# Designing a nanobody against a bacterial DUF2383 protein

The starting design was a 122-residue nanobody modelled against the helices of a bacterial DUF2383 domain-containing protein, with CDR3 reaching toward the target's N-terminal stretch.

Target sequence: MTDDKSKVISDLEYDLLTVLQNKAEAIQTYESYIEDAQQANSQPCVELLQRLREQDKQQAQEIRRHLQEVMQKGKM

Starting nanobody: QVQLQESGGGLVQPGGSLRLSCAASGFNIRDGFLYWVRQAPEKGLEWVSTIVPKANVIYYKDSVKGRFTVSRDNAKNTLYLQMNSLKPEDAAQYYCARATRDGPGSPATLYRGQGTQVTVSS

Modelled complex:
């Protein structure tokens, strides 16, 4: 049933890929949310959303670095 | 029904090039974690590359960086592996694969196609 020879991927690797994907999608979505806040003339929301996008970008970069090692070595 | 069909393998000399194709059906490649893996005779599966389309990120095994390039054609639902500067150690059965996990408590798995043979010989 389970093919041990096909276990090139661990649960950790899959979960990190999933987190990375979620962060990437959020980063793209924030661009639209920032435009909505600008149209609403809410500078505080513009600044909040810009900070949230930047935090997600930094977290995604950290995940990307870890994923390279996980994929290359099969674990961290 | 999910299917992956690899093609484009063949015999090349060292330093040669090949382009592998992976035609996917049953899912959109834009939504998948997709892999190239390979298996040489009497060896286990070896990771070559992973693409996360929604993150627009591609990972490569260190030994193939600069020589192999993954690309995709979303309209054809097809993933490609361009292999340049091929070496004898690159000879293997090459598979594209999709990683899935059915939820908490289930193991992550790779579903792969039947593969395509790459032979590198002088």
């Amino acid at each position: 049933m389970t093919d041990d020879k096909s276990k090139v991927i661990s649960d950790l690797e899959y979960d990190l890929l999933t987190v990375l994907q979620n962060k990437a999608e959020a980063i793209q979505t924030y661009e639209s949310y920032i435009e909505d806040a600008q149209q609403a003339n809410s500078q505080p929301c513009v600044e909040l959303l810009q900070r949230l996008r930047e935090q997600d970008k930094q977290q995604a970069q950290e995940i990307r670095r870890h994923l390279q090692e996980v994929m290359q070595k099969g674990k961290m | 029904q999910v299917q992956l069909q690899e093609s484009g393998g063949g015999l090349v000399q060292p330093g040669g090039s090949l382009r592998l194709s992976c035609a996917a059906s049953g899912f959109n490649i834009r939504d998948g974690f997709l892999y190239w893996v390979r298996q040489a005779p009497e060896k286990g599966l070896e990771w070559v590359s992973t693409i996360v389309p929604k993150a627009n990120v591609i990972y490569y095994k260190d030994s193939v960086k600069g020589r192999f390039t993954v690309s995709r054609d979303n309209a054809k639902n097809t993933l490609y592996l361009q292999m340049n500067s091929l070496k004898p150690e690159d000879a293997a059965q090459y598979y594209c694969a999709r990683a899935t996990r059915d939820g908490p408590g289930s193991p992550a798995t790779l579903y792969r196609g039947q593969g395509t043979q790459v032979t590198v010989s002088s």

Numbering runs sequentially along each chain, without an antibody scheme. In CDR1, Phe33 rested on the target helix bearing Tyr14 and Leu17, while Tyr35 hydrogen-bonded to target Glu13. CDR2 and the nearby framework covered another helix, from target Arg64 to Gln72. In CDR3, Arg101 formed salt bridges with target Asp11 and Asp15.

All structures and effects on binding were computed rather than measured. Each trial compared one substitution with the parent sequence, the best design up to that point.

## 1. L110I

L110I, in CDR3, was expected to leave affinity about the same. The binder's leucine had lain against target Val8 and Ile9, whereas isoleucine reached only Val8. Another hydrophobic side chain of the same size apparently sufficed, and the parent sequence was kept.

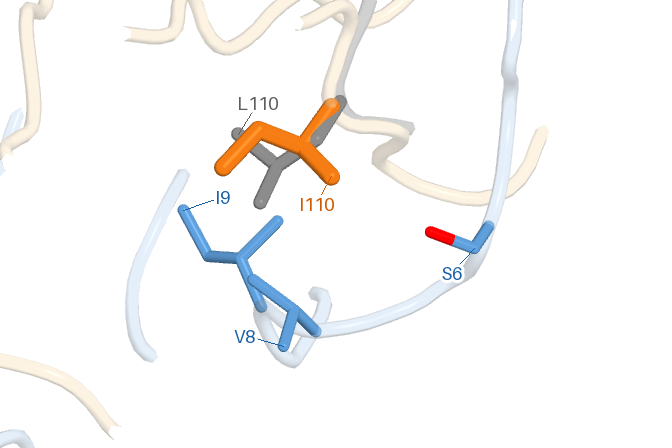
L110I with the old side chain in gray, the new one in orange, and target Ser6, Val8 and Ile9 in blue. Only one of the repeated predictions is pictured each time, with dashes for its possible hydrogen bonds; the text counts only contacts that most of the models share.

## 2. L110P

At the same position, L110P was expected to reduce affinity and was dropped. Leucine had covered target Val8 and Ile9, but the proline variant could not be placed reliably on the target. Proline restricts the backbone and lacks an amide hydrogen, either of which might be awkward beside the target's short strand.

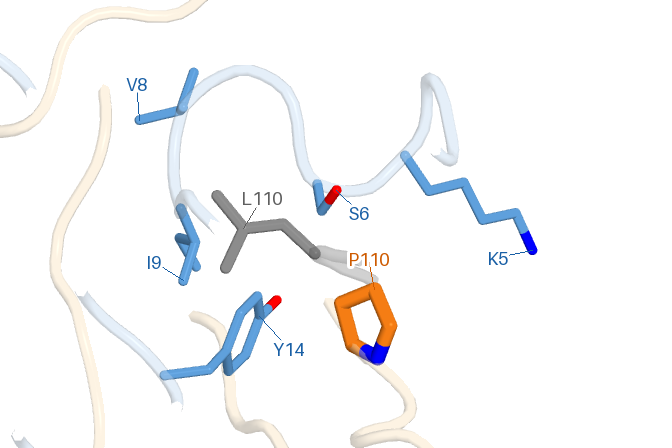
L110P with target Lys5, Ser6, Val8, Ile9 and Tyr14.

## 3. F33Q

In CDR1, F33Q made little difference to predicted affinity. The ring had contacted target Tyr14, Leu17, Thr18 and Gln21. Glutamine stayed against Tyr14 and Leu17 and hydrogen-bonded to Thr18 and Gln21, while binder Val52 and Val57 gained contacts along that helix. These interactions may have compensated for the ring on this partly polar patch. Phe33 was retained.

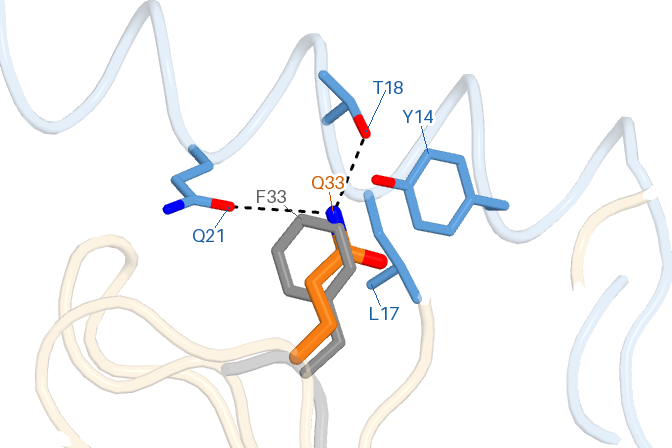
F33Q with target Tyr14, Leu17, Thr18 and Gln21.

## 4. L110Q

Back in CDR3, L110Q was expected to reduce affinity. Glutamine only grazed target Val8 and Ile9, where leucine had nestled. Taken with the tolerated isoleucine and the unfavorable proline, this suggested a preference for a nonpolar side chain on an ordinary backbone. Leu110 stayed.

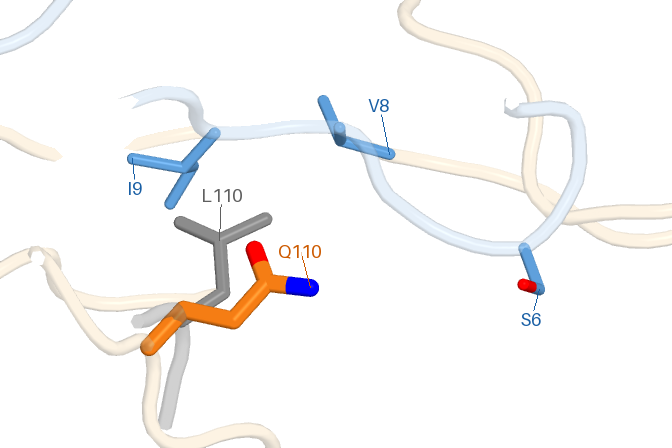
L110Q with target Ser6, Val8 and Ile9.

## 5. A55L

The CDR2 substitution A55L left expected affinity essentially unchanged. Alanine had touched target Leu20, and leucine extended to Gln21 and Ala24 as well. Elsewhere, binder Thr50 met target Leu17, while binder Lys54 lost its packing against target Glu25. Covering more of the helix brought no clear benefit, and the substitution was not adopted.

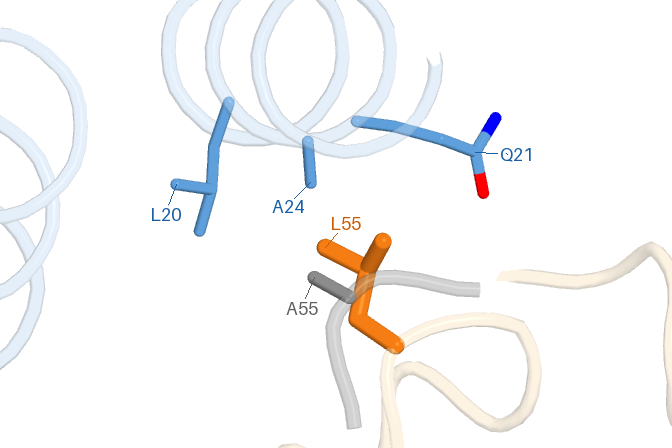
A55L with target Leu20, Gln21 and Ala24.

## 6. Y35V

With Y35V in CDR1, affinity was expected to fall. Tyrosine had leaned on target Ile9 and hydrogen-bonded to Glu13; the valine variant gave no dependable bound model. Valine is much shorter and has no hydroxyl, so lost reach and hydrogen bonding were plausible causes. The parent sequence stood.

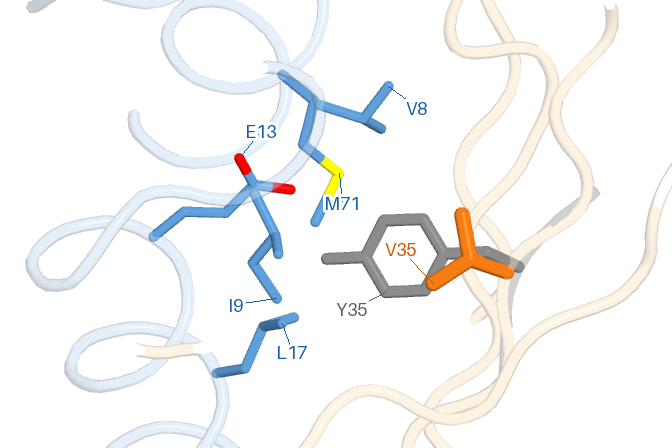
Y35V with target Val8, Ile9, Glu13, Leu17 and Met71.

## 7. T50V

T50V, in CDR2, was predicted to be roughly neutral for affinity. Valine resembles threonine with a methyl in place of the hydroxyl, and it kept the contact with target Met71 while adding Leu17. Binder Tyr35 and Trp47 also reached target Met76, and Trp47 hydrogen-bonded to the Met71 backbone. The site seemed to accept either small side chain, and Thr50 remained.

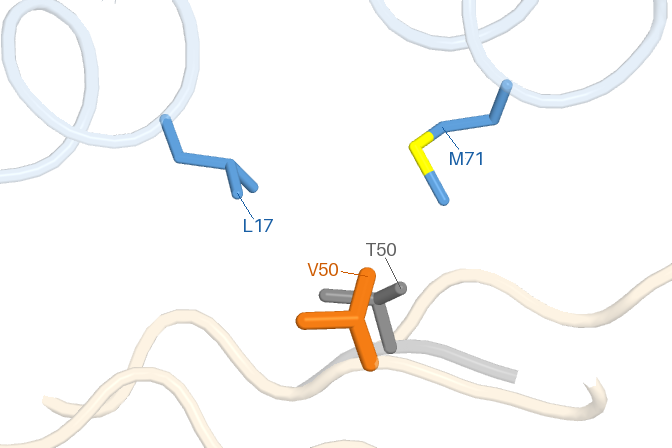
T50V with target Leu17 and Met71.

## 8. Y59N

Further along CDR2, Y59N was expected to enhance affinity, and this variant became the parent sequence. Tyrosine had spread across target Arg64, Leu67, Gln68 and Met71 and hydrogen-bonded to the Arg64 backbone. Asparagine gave up that packing, kept the backbone bond, and added hydrogen bonds to the Arg64 and Gln68 side chains.

Other contacts shifted too. Binder Tyr35 gained target Leu17 and Met71, and binder Val52 gained Leu20, while target Asp11 lost its packing with binder Arg101 and its bond to the Ala108 backbone. A compact amide may have suited these polar helix residues while letting its neighbors settle closer.

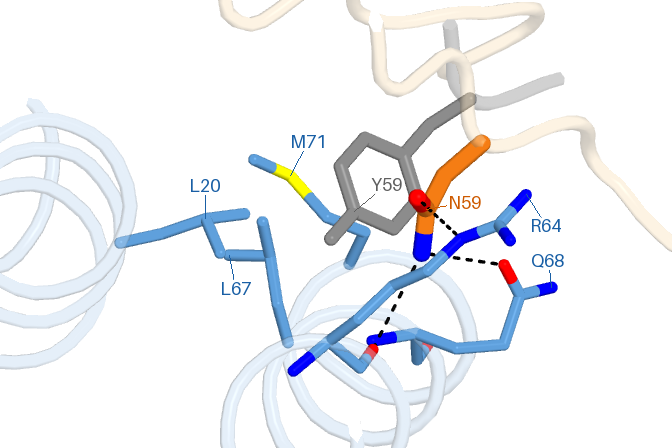
Y59N with target Leu20, Arg64, Leu67, Gln68 and Met71.

## 9. F33L

On the new parent sequence, F33L was expected to reduce affinity sharply and was discarded. Phenylalanine had spanned target Tyr14, Leu17, Thr18 and Gln21, but no trustworthy complex emerged with leucine. Since glutamine had been tolerated earlier, a ring did not seem essential. Perhaps leucine offered neither phenylalanine's broad face nor glutamine's hydrogen bonds, although the parent sequences also differed.

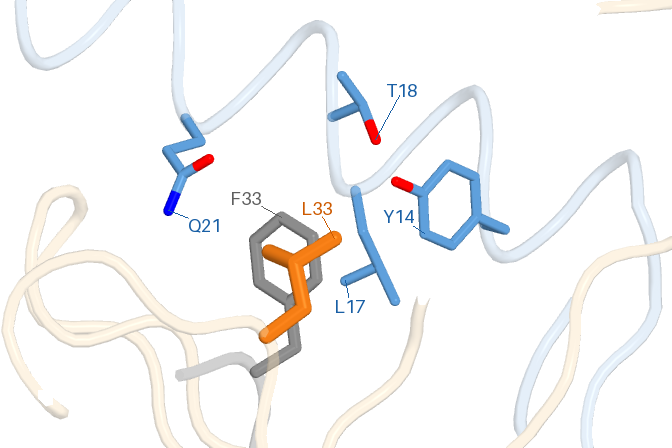
F33L with target Tyr14, Leu17, Thr18 and Gln21.

## 10. Y111L

At the end of CDR3, Y111L had no clear effect on predicted affinity. Tyrosine had contacted target Lys5, and leucine contacted both Lys5 and Ser6. This edge of the interface apparently did not need an aromatic residue. The parent sequence was unchanged.

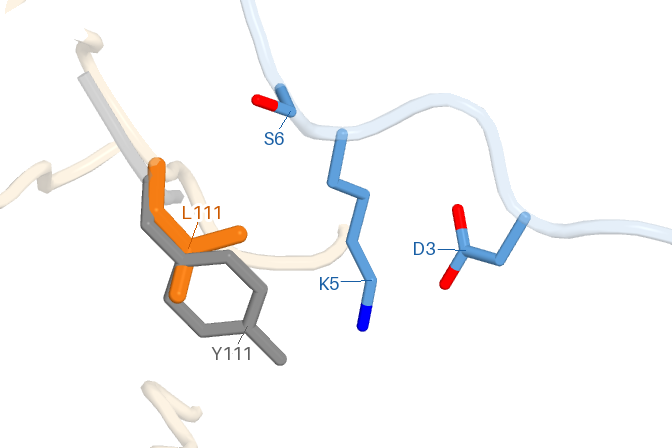
Y111L with target Asp3, Lys5 and Ser6.

## 11. T50Y

For T50Y in CDR2, a large reduction in affinity was expected. Threonine had sat against target Met71, whereas the tyrosine variant's placement was too uncertain to interpret. Given that the similarly sized valine had been accepted, crowding by the bulky ring was the likeliest explanation. Threonine was kept.

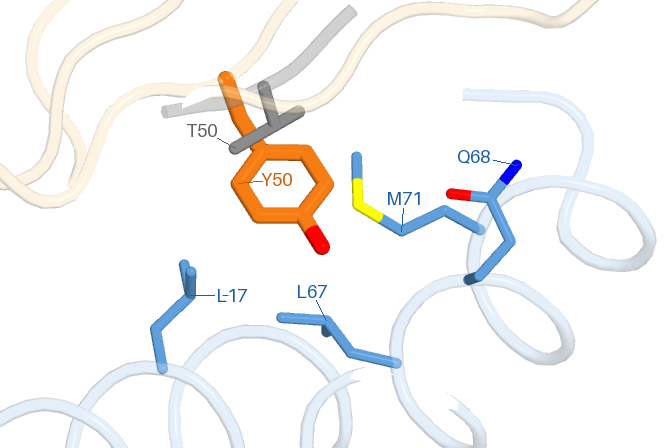
T50Y with target Leu17, Leu67, Gln68 and Met71.

## 12. P53V

P53V, also in CDR2, was expected to enhance affinity and joined Y59N in the parent sequence. Neither proline nor valine made a lasting contact with the target. Nearby, binder Ala55 lost target Leu20, and binder Asn59 lost its bond to the side chain of target Arg64. These contacts did not explain the gain. Removing proline might have let the loop take a more suitable shape.

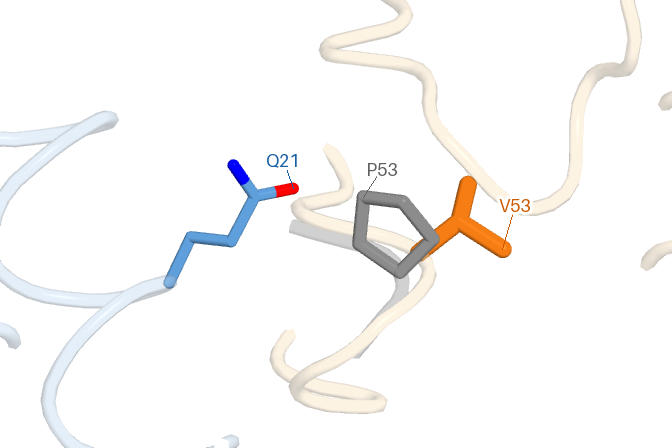
P53V with target Gln21.

## 13. N59Y

N59Y restored the original tyrosine and was expected to reduce affinity greatly. The bond to the backbone of target Arg64 persisted, but the hydrogen bond to Gln68 gave way to packing across Arg64, Leu67, Gln68 and Met71. Binder Ala108 regained its backbone bond to target Asp11, while binder Tyr35 lost its packing against target Glu13, Leu17 and Met71.

This largely mirrored trial 8, supporting the inference that a ring at position 59 kept Tyr35 from seating fully. Asn59 was retained.

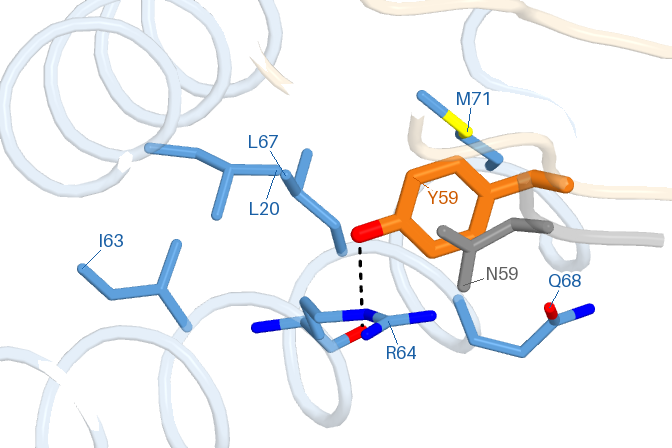
N59Y with target Arg64, Leu67, Gln68 and Met71 among the surrounding residues.

## 14. P107A

After P107A in CDR3, expected affinity held about level. Proline and alanine both touched target Val8, suggesting that a small nonpolar group was enough and that proline's rigidity mattered little here. The substitution was not carried forward.

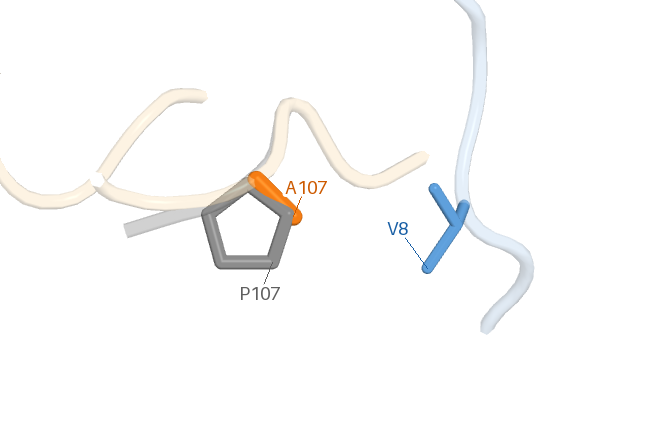
P107A with target Val8.

## 15. K54L

K54L removed a positive charge from CDR2 with little expected change in affinity. Like lysine, leucine lay against target Gln21 and Glu25, but the salt bridge to Glu25 disappeared. The backbones of binder Leu54 and Asp31 gained hydrogen bonds to target Gln28 and Gln21, respectively. Either these compensated or the salt bridge had contributed little. Lys54 stayed.

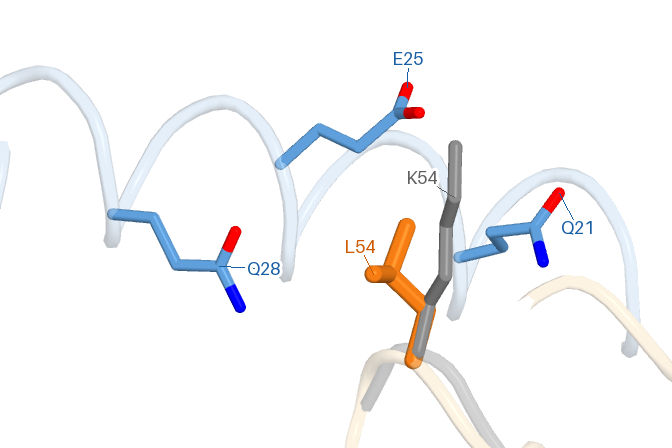
K54L with target Gln21, Glu25 and Gln28.

## 16. Y35I

In CDR1, Y35I was expected to reduce affinity steeply and was rejected. By now the tyrosine both hydrogen-bonded to target Glu13 and fitted against Glu13, Leu17, Met71 and Met76. Isoleucine yielded no reliable binding arrangement. As with valine, a shorter, branched hydrocarbon probably could not replace a long ring with a polar tip.

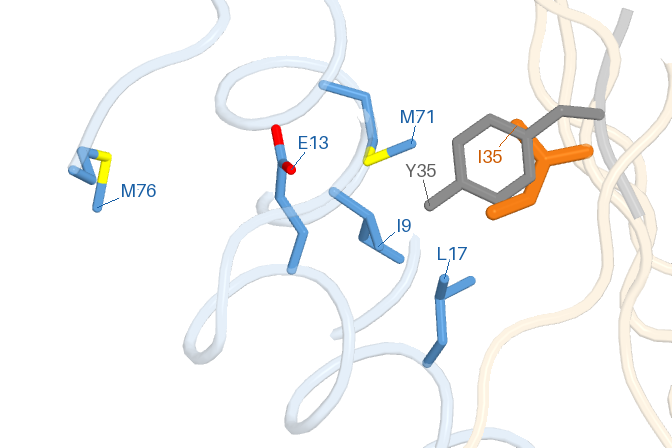
Y35I with target Ile9, Glu13, Leu17, Met71 and Met76.

## 17. D31E

D31E lengthened an acidic CDR1 side chain and left predicted affinity much as it was. Aspartate had only brushed target Gln21, and glutamate found no consistent partner, so there seemed little to gain or lose. The parent sequence was kept.

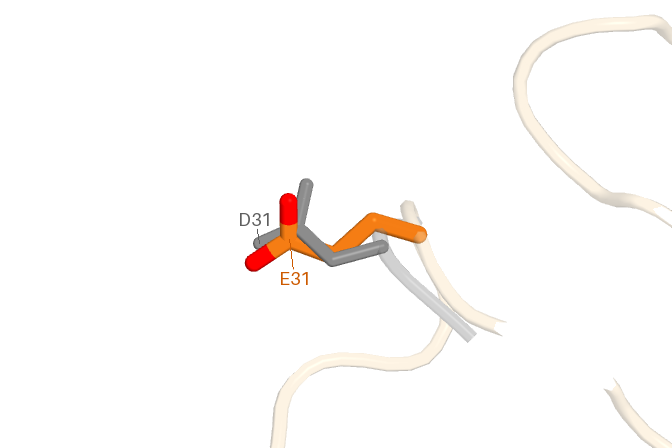
D31E, with no target residue near enough to be drawn.

## 18. Y111F

Y111F, in CDR3, was expected neither to enhance nor to reduce affinity appreciably. In this parent sequence tyrosine rested on target Ser6, whereas phenylalanine made only glancing contact with Lys5 and Ser6. Binder Thr109 picked up target Val8. As the earlier leucine had suggested, the hydroxyl appeared dispensable, but the substitution was not adopted.

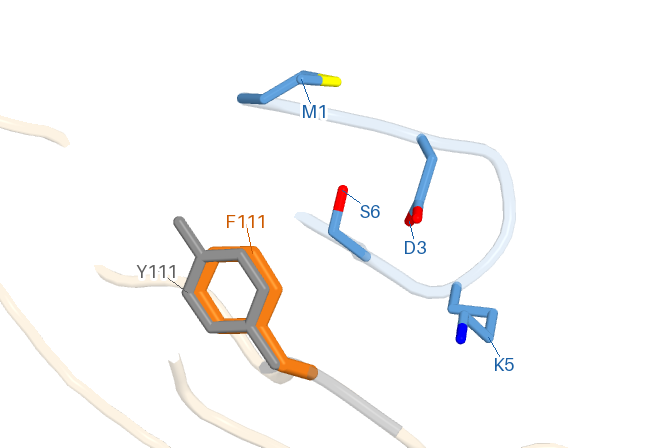
Y111F with target Met1, Asp3, Lys5 and Ser6.

## The final design and the target's preferences

The best design overall carried Y59N and P53V, and its predicted binding was far better than that of the starting nanobody.

Final sequence: QVQLQESGGGLVQPGGSLRLSCAASGFNIRDGFLYWVRQAPEKGLEWVSTIVVKANVINYKDSVKGRFTVSRDNAKNTLYLQMNSLKPEDAAQYYCARATRDGPGSPATLYRGQGTQVTVSS

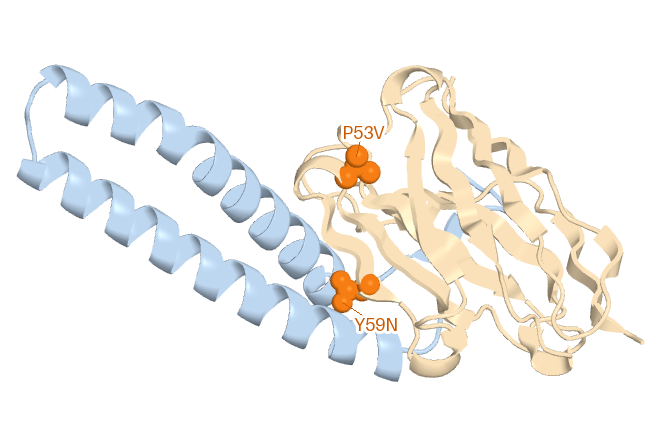
The final complex, with the target in pale blue, the binder in pale orange, and the side chains changed by P53V and Y59N as orange spheres.

In this confidently modelled complex, CDR1, CDR2 and the framework covered the helices, with binder Trp47 against target Met71, Gln72 and Met76. Binder Arg101 paired with target Asp11 and Asp15. Binder Ala108, Leu110 and Arg112 made backbone-to-backbone hydrogen bonds with target Ile9, Lys7 and Lys5, respectively. Of these binder residues, only Leu110 had been varied.

The predictions favored a binder with tyrosine at 35, bonding to target Glu13 while lying against Leu17, Met71 and Met76. At 33 they favored phenylalanine across the helix from target Tyr14 to Gln21, with glutamine comparable in the starting design. In CDR2 they favored a small threonine or valine at 50 beside target Met71, valine over proline at 53, and a compact asparagine at 59 bonding to target Gln68 and the Arg64 backbone. At 110, varied only in the starting design, they favored leucine or isoleucine.

The substitutions tried at binder positions 31, 54, 55, 107 and 111 made little predicted difference. The choices to avoid, by the same predictions, were valine or isoleucine at 35, leucine at 33, a bulky tyrosine at 50 or 59, and proline or glutamine at 110.